The target is arsenate reductase (glutaredoxin) from Pseudomonadota.

Target sequence: MITYTLYHNPRCSKSRQTLSLLEQHGITPNIVLYLKTPPSPAILASCLTALGLSPRALLRTQEEAYTTLNLASEQCTDAQLLQAMSDNPALIERPIVMKQTADSCQAILGRPPENVLQLLSQ

Starting nanobody, numbered sequentially along the chain: QVQLQESGGGLVEAGGSLRLSCLGSGLISIPAMYGWFRQAPGKEREFVASINAAGDSTNYADSVKGRFTISRDNAKNTVYLQMSSLKPEDTAVYYCAGWIGPNSRVWGQGTQVTVSS

Modelled complex:
Amino acid sequence: MITYTLYHNPRCSKSRQTLSLLEQHGITPNIVLYLKTPPSPAILASCLTALGLSPRALLRTQEEAYTTLNLASEQCTDAQLLQAMSDNPALIERPIVMKQTADSCQAILGRPPENVLQLLSQ
Amino acid sequence: QVQLQESGGGLVEAGGSLRLSCLGSGLISIPAMYGWFRQAPGKEREFVASINAAGDSTNYADSVKGRFTISRDNAKNTVYLQMSSLKPEDTAVYYCAGWIGPNSRVWGQGTQVTVSS
Repeated sequence: MITYTLYHNPRCSKSRQTLSLLEQHGITPNIVLYLKTPPSPAILASCLTALGLSPRALLRTQEEAYTTLNLASEQCTDAQLLQAMSDNPALIERPIVMKQTADSCQAILGRPPENVLQLLSQ
Repeated sequence: QVQLQESGGGLVEAGGSLRLSCLGSGLISIPAMYGWFRQAPGKEREFVASINAAGDSTNYADSVKGRFTISRDNAKNTVYLQMSSLKPEDTAVYYCAGWIGPNSRVWGQGTQVTVSS
């Protein structure tokens, strides 16, 4: 069984376009409205593992919380960055698409949205 | 890094139940997905069950479907395999696996499950 999960912001055009591409290919993903239901630090860490990215690569550095929490500081540990994203989900770059099969777990950032097609050709 | 430690194996009569646990460690390397595999003597390691990061998508081998349940506690970084209606054919060493990167998987040391008739 193949499952897709989309961490979605309906007000983000790239997030909407990514969803549209999934739907055009007959996929109805599990949608997580991460601004309303923030992922825990553990779930974020799992997503980063599947993406092959560091926590800093997922931070939206233009967000007010990035500055007010001084997240640019090199003294911030990865755990602190994950907690900050969980507490302030606007910091989380989007959309994230997770594809899971019985024996594989892959993810991409839908920036550009067409990246999602790499998951579908497999 | 991530180290996976299985526990809960043992000897059980056919029709019985066991619950296996897999404790992961290492904050930055929390697996994107966990799985359970098993290897009987003289056989290749085979897939048993897997679960995603959110805990809401699971997969099972046909041979265990309806009898085994995989679950996950992300706060404890622990994965469970609840085994019910055990058969002698379920006798194997059970391994926990974690996908610690896009192309990287780590294994635990294994725990023996023996089902007597």

All structures and binding outcomes here are computed predictions, not measurements.

What happens to binding of the target when the binder carries N52L?

Result: Binding probably improves. In CDR2, Asn52 hydrogen-bonds to the target's Gln100 and packs against it. Leucine keeps only the packing, but the binder's Ser57 moves its hydrogen bond from target Thr3 to Gln100, and its Ala54 gains contact with target Ile43. A nonpolar side chain seems to suit this spot, with a neighbour supplying the polar bond. The swap enters the running best.

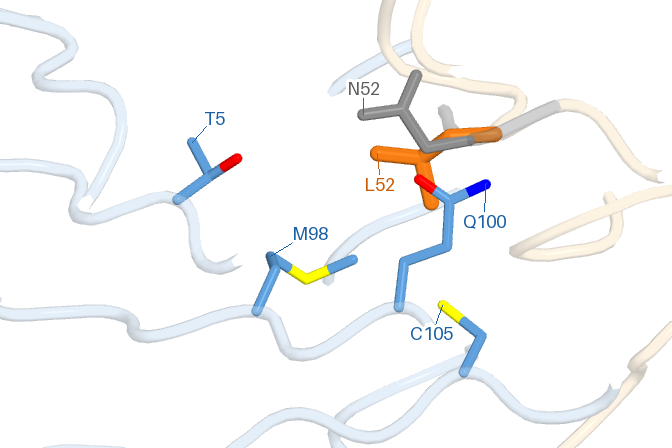
N52L beside target Met98, Gln100 and Cys105, with the old side chain gray, the new one orange and target residues blue. Here and below, any dashes link polar atoms that lie close in one sampled model; the text goes by what most predictions agree on, which may be fewer bonds.

What is the verdict on I30R: tighter, looser, or same binding?

Result: Looser, by prediction. Ile30 in CDR1 rests on the target's helical Ala45 and makes a backbone hydrogen bond to Thr49. Arginine keeps both and adds target Ser46, while the binder's Pro102 loses target Gly52. Despite some new contacts elsewhere, the swap is dropped; a charge may be poorly rewarded on this uncharged patch.

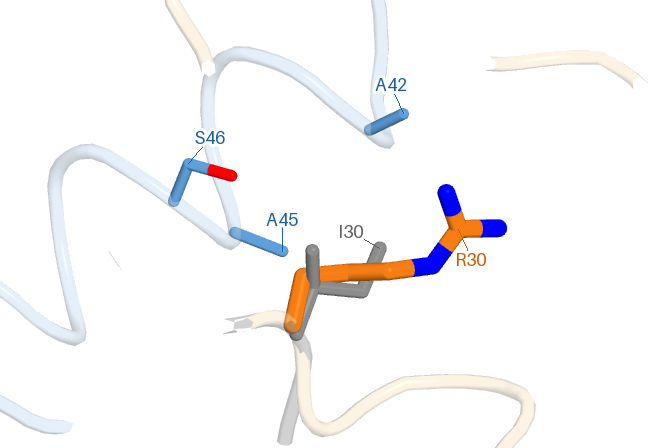
I30R with target Ala42, Ala45 and Ser46.

Where does the A32K variant land relative to the running best?

Result: Far below it in predicted binding. Ala32 in CDR1 nestles against the target's Thr49, Ala50 and Cys105. With lysine, no reliable complex emerges, so there are no new contacts to read. A site that fits a methyl group probably cannot house a long, charged chain.

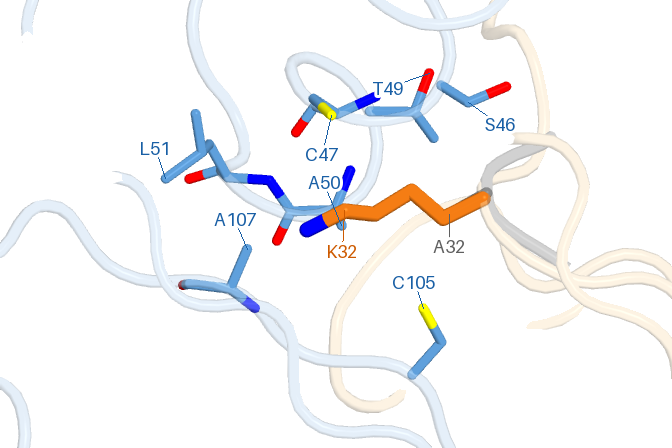
A32K, laid onto the earlier design's pose, with target Thr49, Ala50 and Cys105.

How does binding respond when the binder carries N59K?

Result: It probably improves. Asn59 in CDR2 only packs against the target's Ala102. Lysine lies along Met1, Gln100, Thr101 and Ala102, and hydrogen-bonds to Thr3 and the Met1 backbone. Its length and terminal amine plausibly outweigh the loss of a bond between binder Trp99 and the target's Asp103 backbone. The swap is carried forward.

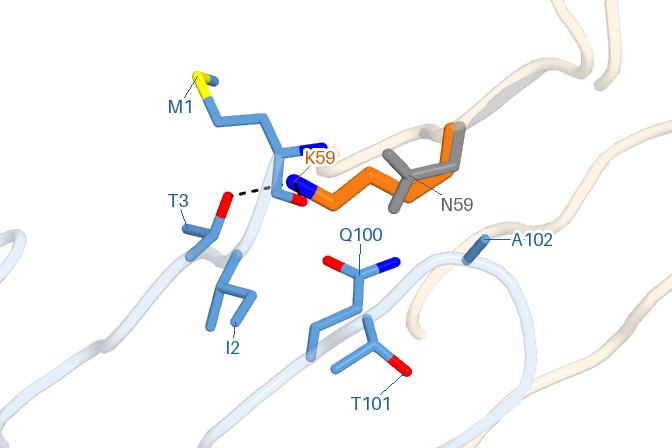
N59K with target Met1, Thr3, Gln100, Thr101 and Ala102.

Does S57A make binding tighter, looser, or the same?

Result: Looser, in the model. Ser57 in CDR2 holds the target's Gln100 through both backbone and side-chain hydrogen bonds, whereas alanine hardly reaches it. Binder Trp99 regains its bond to target Asp103, but binder Lys59 slips off target Ala102. The hydroxyl seems worth having, and serine stays.

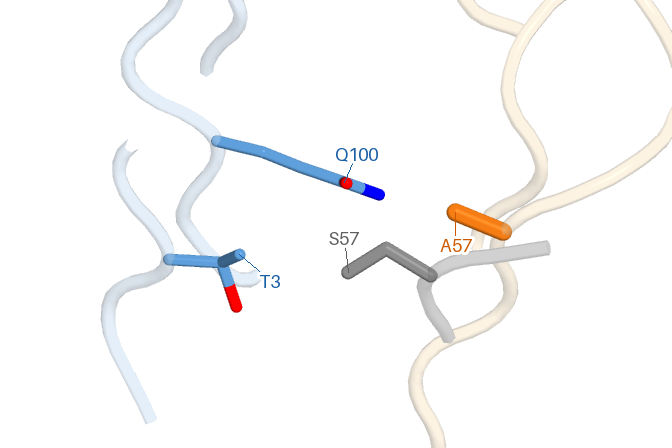
S57A with target Thr3 and Gln100.

Where does S50R place the design against the running best?

Result: Far below it, as computed. Ser50 in CDR2 hydrogen-bonds to the backbone of the target's Ala102, and the arginine variant finds no dependable binding position. Serine bonds at short range, so the target's loop probably sits too close to admit so large a replacement.

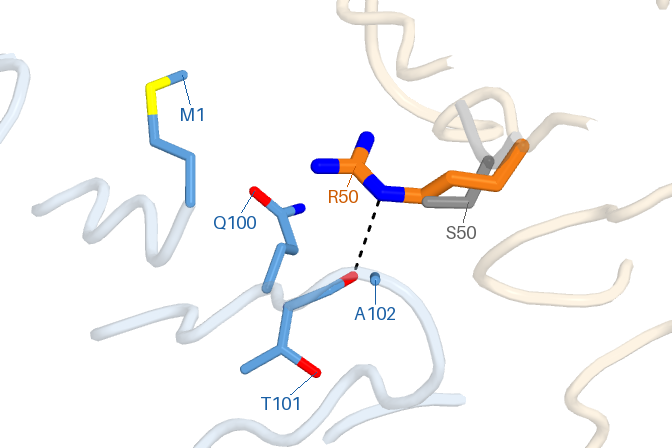
S50R with target Met1, Gln100, Thr101 and Ala102.

What happens to binding with W99L?

Result: It probably improves. Trp99 in CDR3 leans on the target's Asp103, while leucine packs against Cys105, a more natural partner for a nonpolar chain. The binder's Arg105 now hydrogen-bonds to target Ser104 and the Asp103 backbone, and its Leu52 reaches target Met98, although Ala54 leaves target Ile43. Removing the bulky ring may let these neighbours settle in. The swap joins the running best.

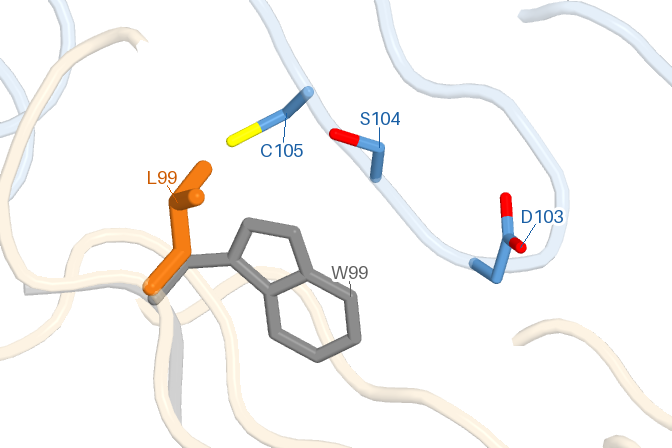
W99L with target Asp103, Ser104 and Cys105.

What is the verdict on P31V+I100V: tighter, looser, or the same?

Result: About the same, by prediction. In CDR1, valine loses Pro31's backbone hydrogen bond to the target's Ser46. In CDR3, position 100 only grazes target Thr49 with either side chain. Elsewhere, binder Ala32 and Ala54 gain contacts with target Ser46, Ala42 and Ile43, while contacts with target Ala45, Ala50 and Met98 disappear. These changes seem to cancel, and neither swap is kept.

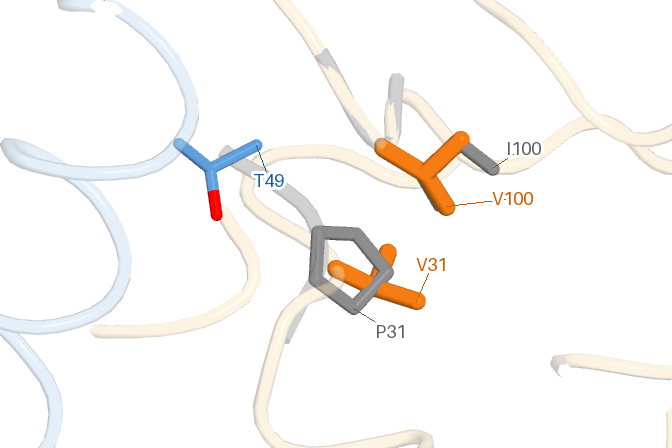
P31V+I100V with target Thr49.

Where does the P102R variant land relative to the running best?

Result: Below it in predicted binding. Pro102 in CDR3 packs against the target's Gly52, but arginine finds no lasting partner in this step. The binder's Arg105 also loses its bond to target Ser104. Those losses may explain the decline, and the running best is unchanged.

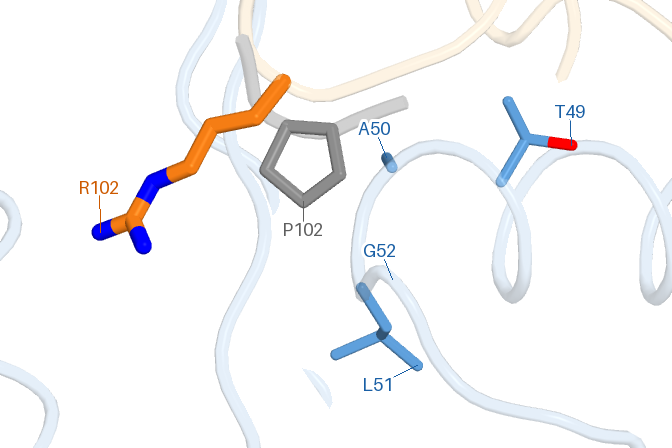
P102R with target Thr49, Ala50, Leu51 and Gly52.

What happens to binding when S57A is made with Leu99 now in the binder?

Result: It probably deteriorates. Alanine keeps the backbone hydrogen bond to the target's Gln100 this time, but cannot make the side-chain one. Binder Leu52 loses target Met98, while Ala54 regains target Ile43. Two declines on different backgrounds point to the serine hydroxyl as useful, so it remains.

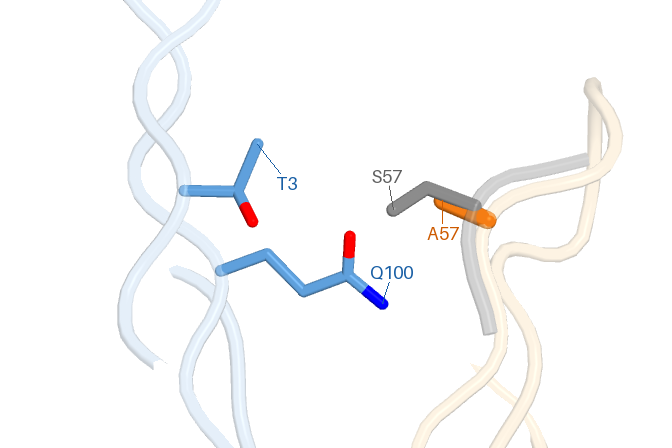
S57A with target Thr3 and Gln100.

Is binding tighter, looser, or the same with P31V alone?

Result: About the same, in the model. The binder's backbone bond to target Ser46 goes again, and the surrounding contacts shift just as they did with P31V+I100V. That suggests P31V drove the rearrangement and I100V added little. The swap is not adopted.

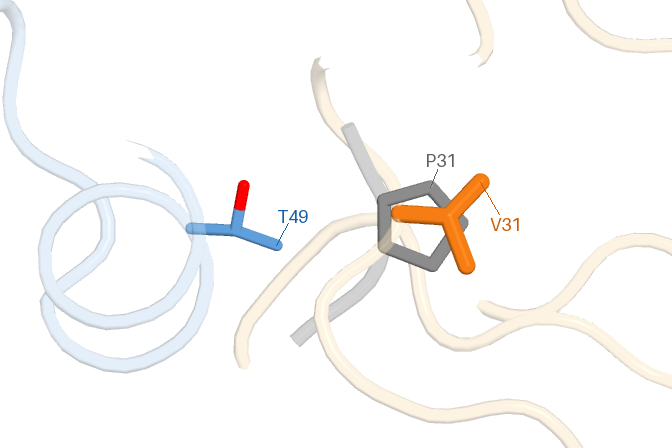
P31V with target Thr49.

Where does P31V+P102R stand against the running best?

Result: Below it, as computed. Val31 brings the same exchange of contacts as before. Arg102 gives up proline's packing on the target's Gly52 and forms a backbone-to-backbone hydrogen bond with Thr49. Since P31V alone is level and P102R alone falls, the arginine is the likelier cause here. Both are set aside.

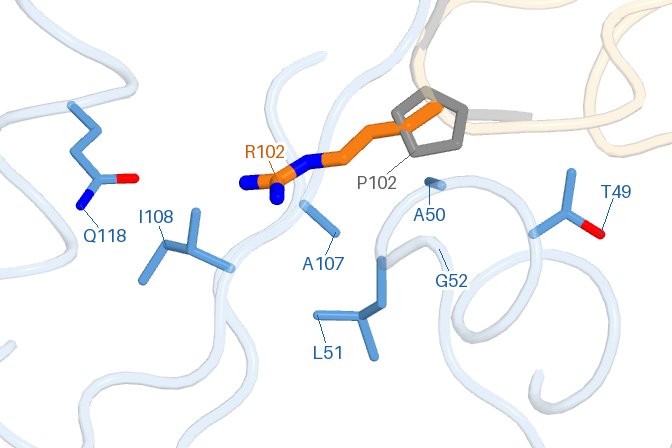
P102R, within the P31V+P102R variant, with target Thr49, Ala50, Leu51 and Gly52.

What happens to binding when the binder carries G55S+P102R?

Result: It probably improves. Gly55 in CDR2 only brushes the target's Ile43, and serine has no stable contact. Arg102, however, now packs against target Leu51 and Gly52. Binder Ile30 gains target Ser46, while Pro31 and Arg105 lose their hydrogen bonds to target Ser46 and Ser104.

Because P102R alone does worse, the gain appears to need Ser55, though the contacts do not show why. G55S is never tried alone, so we cannot say whether the arginine helps. Both swaps are carried forward.

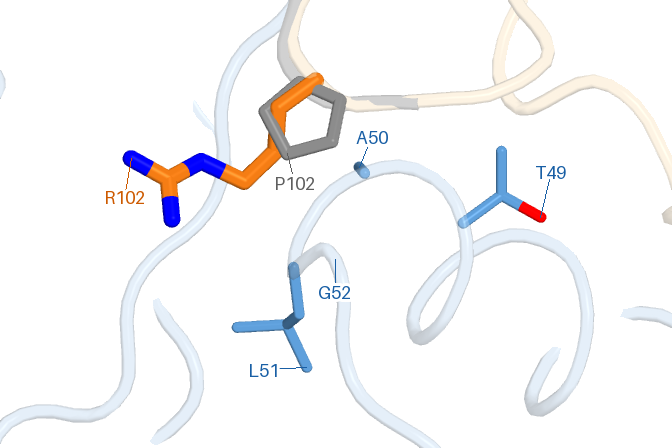
P102R, within the G55S+P102R variant, with target Thr49, Ala50, Leu51 and Gly52.

What is the verdict on L52Y: tighter, looser, or the same?

Result: Much looser, by prediction. The binder's Leu52 fits among the target's Met98, Gln100 and Cys105, and tyrosine yields no trustworthy complex. With leucine ahead of both asparagine and tyrosine, this site seems to want a nonpolar chain of moderate size. Leucine stays.

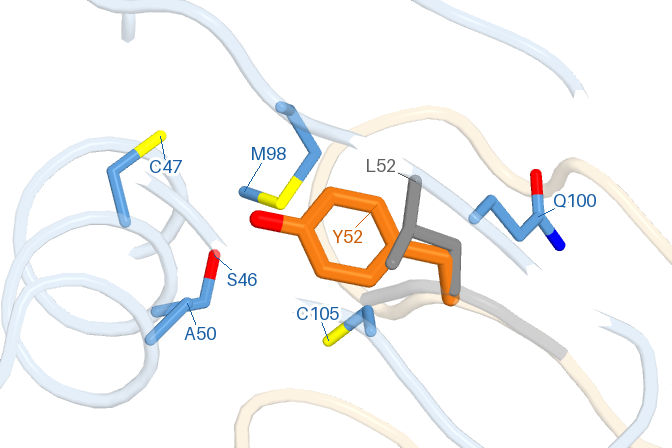
L52Y, laid onto the earlier design's pose, with target Cys47, Met98, Gln100 and Cys105.

Where does the A54V variant land relative to the running best?

Result: Below it in predicted binding. Ala54 in CDR2 lightly touches the target's Tyr7, Ile43, Ser46 and Cys47. Valine packs against the last three and Met98. Binder Pro31 recovers its bond to target Ser46, while Ile30 loses contact with that residue. The contacts do not explain the decline, though the branched chain may crowd the site. Alanine is retained.

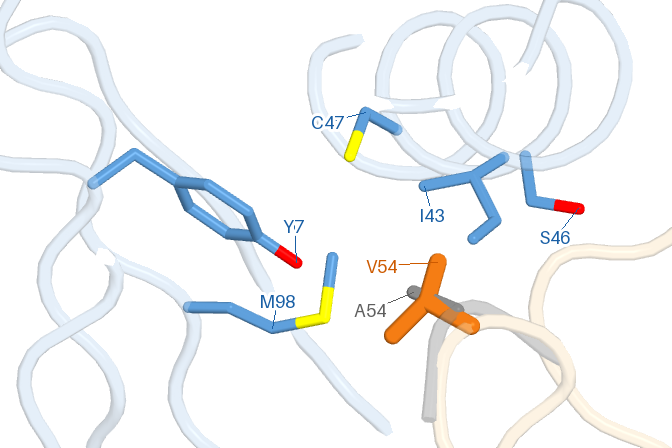
A54V with target Tyr7, Ile43, Ser46, Cys47 and Met98.

How does binding respond when the binder carries S57Q?

Result: It probably deteriorates sharply. Ser57 has its two hydrogen bonds to the target's Gln100, whereas the glutamine variant cannot be placed with confidence. Glutamine can hydrogen-bond too, but is probably too long. Read alongside the alanine steps, this suggests a need for something both small and polar, and the swap is discarded.

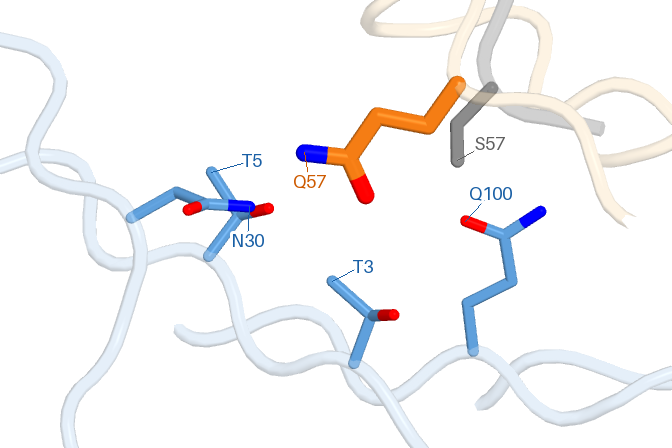
S57Q with target Thr3, Thr5, Asn30 and Gln100.

The best design overall carries N52L+G55S+N59K+W99L+P102R. It is predicted to bind far better than the start, with a confidently modelled interface.

Final sequence: QVQLQESGGGLVEAGGSLRLSCLGSGLISIPAMYGWFRQAPGKEREFVASILAASDSTKYADSVKGRFTISRDNAKNTVYLQMSSLKPEDTAVYYCAGLIGRNSRVWGQGTQVTVSS

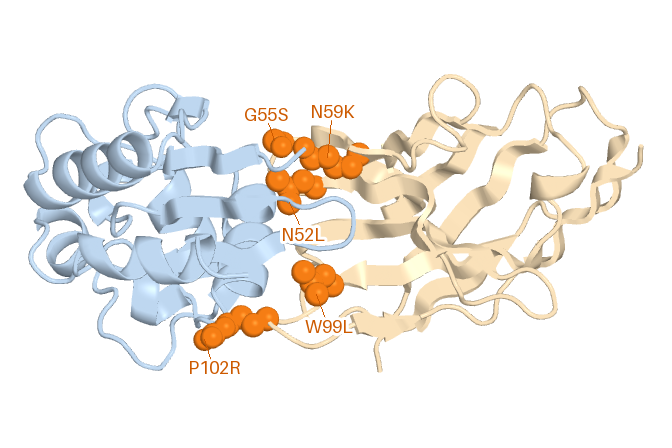
The whole final complex, with the target pale blue, the binder pale orange and the side chains that differ from the start as orange spheres.

So what does this target want from a binder? The predictions favor a close grip on its stretch from Met98 to Cys105. Medium-sized nonpolar chains suit binder positions 52 and 99, where both leucines meet target Cys105. Small hydroxyl-bearing serines suit 50 and 57, bonding to the target's Ala102 backbone and Gln100, and a long lysine at 59 reaches target Met1 and Thr3. The binder's Met33, Phe37, Phe47 and Arg105 also contact this stretch, though no step tests them.

Along the target's helix from Ala42 to Leu51, the predictions favor isoleucine at binder position 30 and alanine at 32 and 54, while valine is tolerated at 31 and 100. Arginine at 102 comes out ahead only in the company of Ser55.

They argue most strongly against enlarging the snug binder positions 32, 50, 52 and 57. They also argue against removing the hydroxyl at 57, placing arginine at 30 or filling out 54 with valine, since extra contacts alone do not ensure better predicted binding.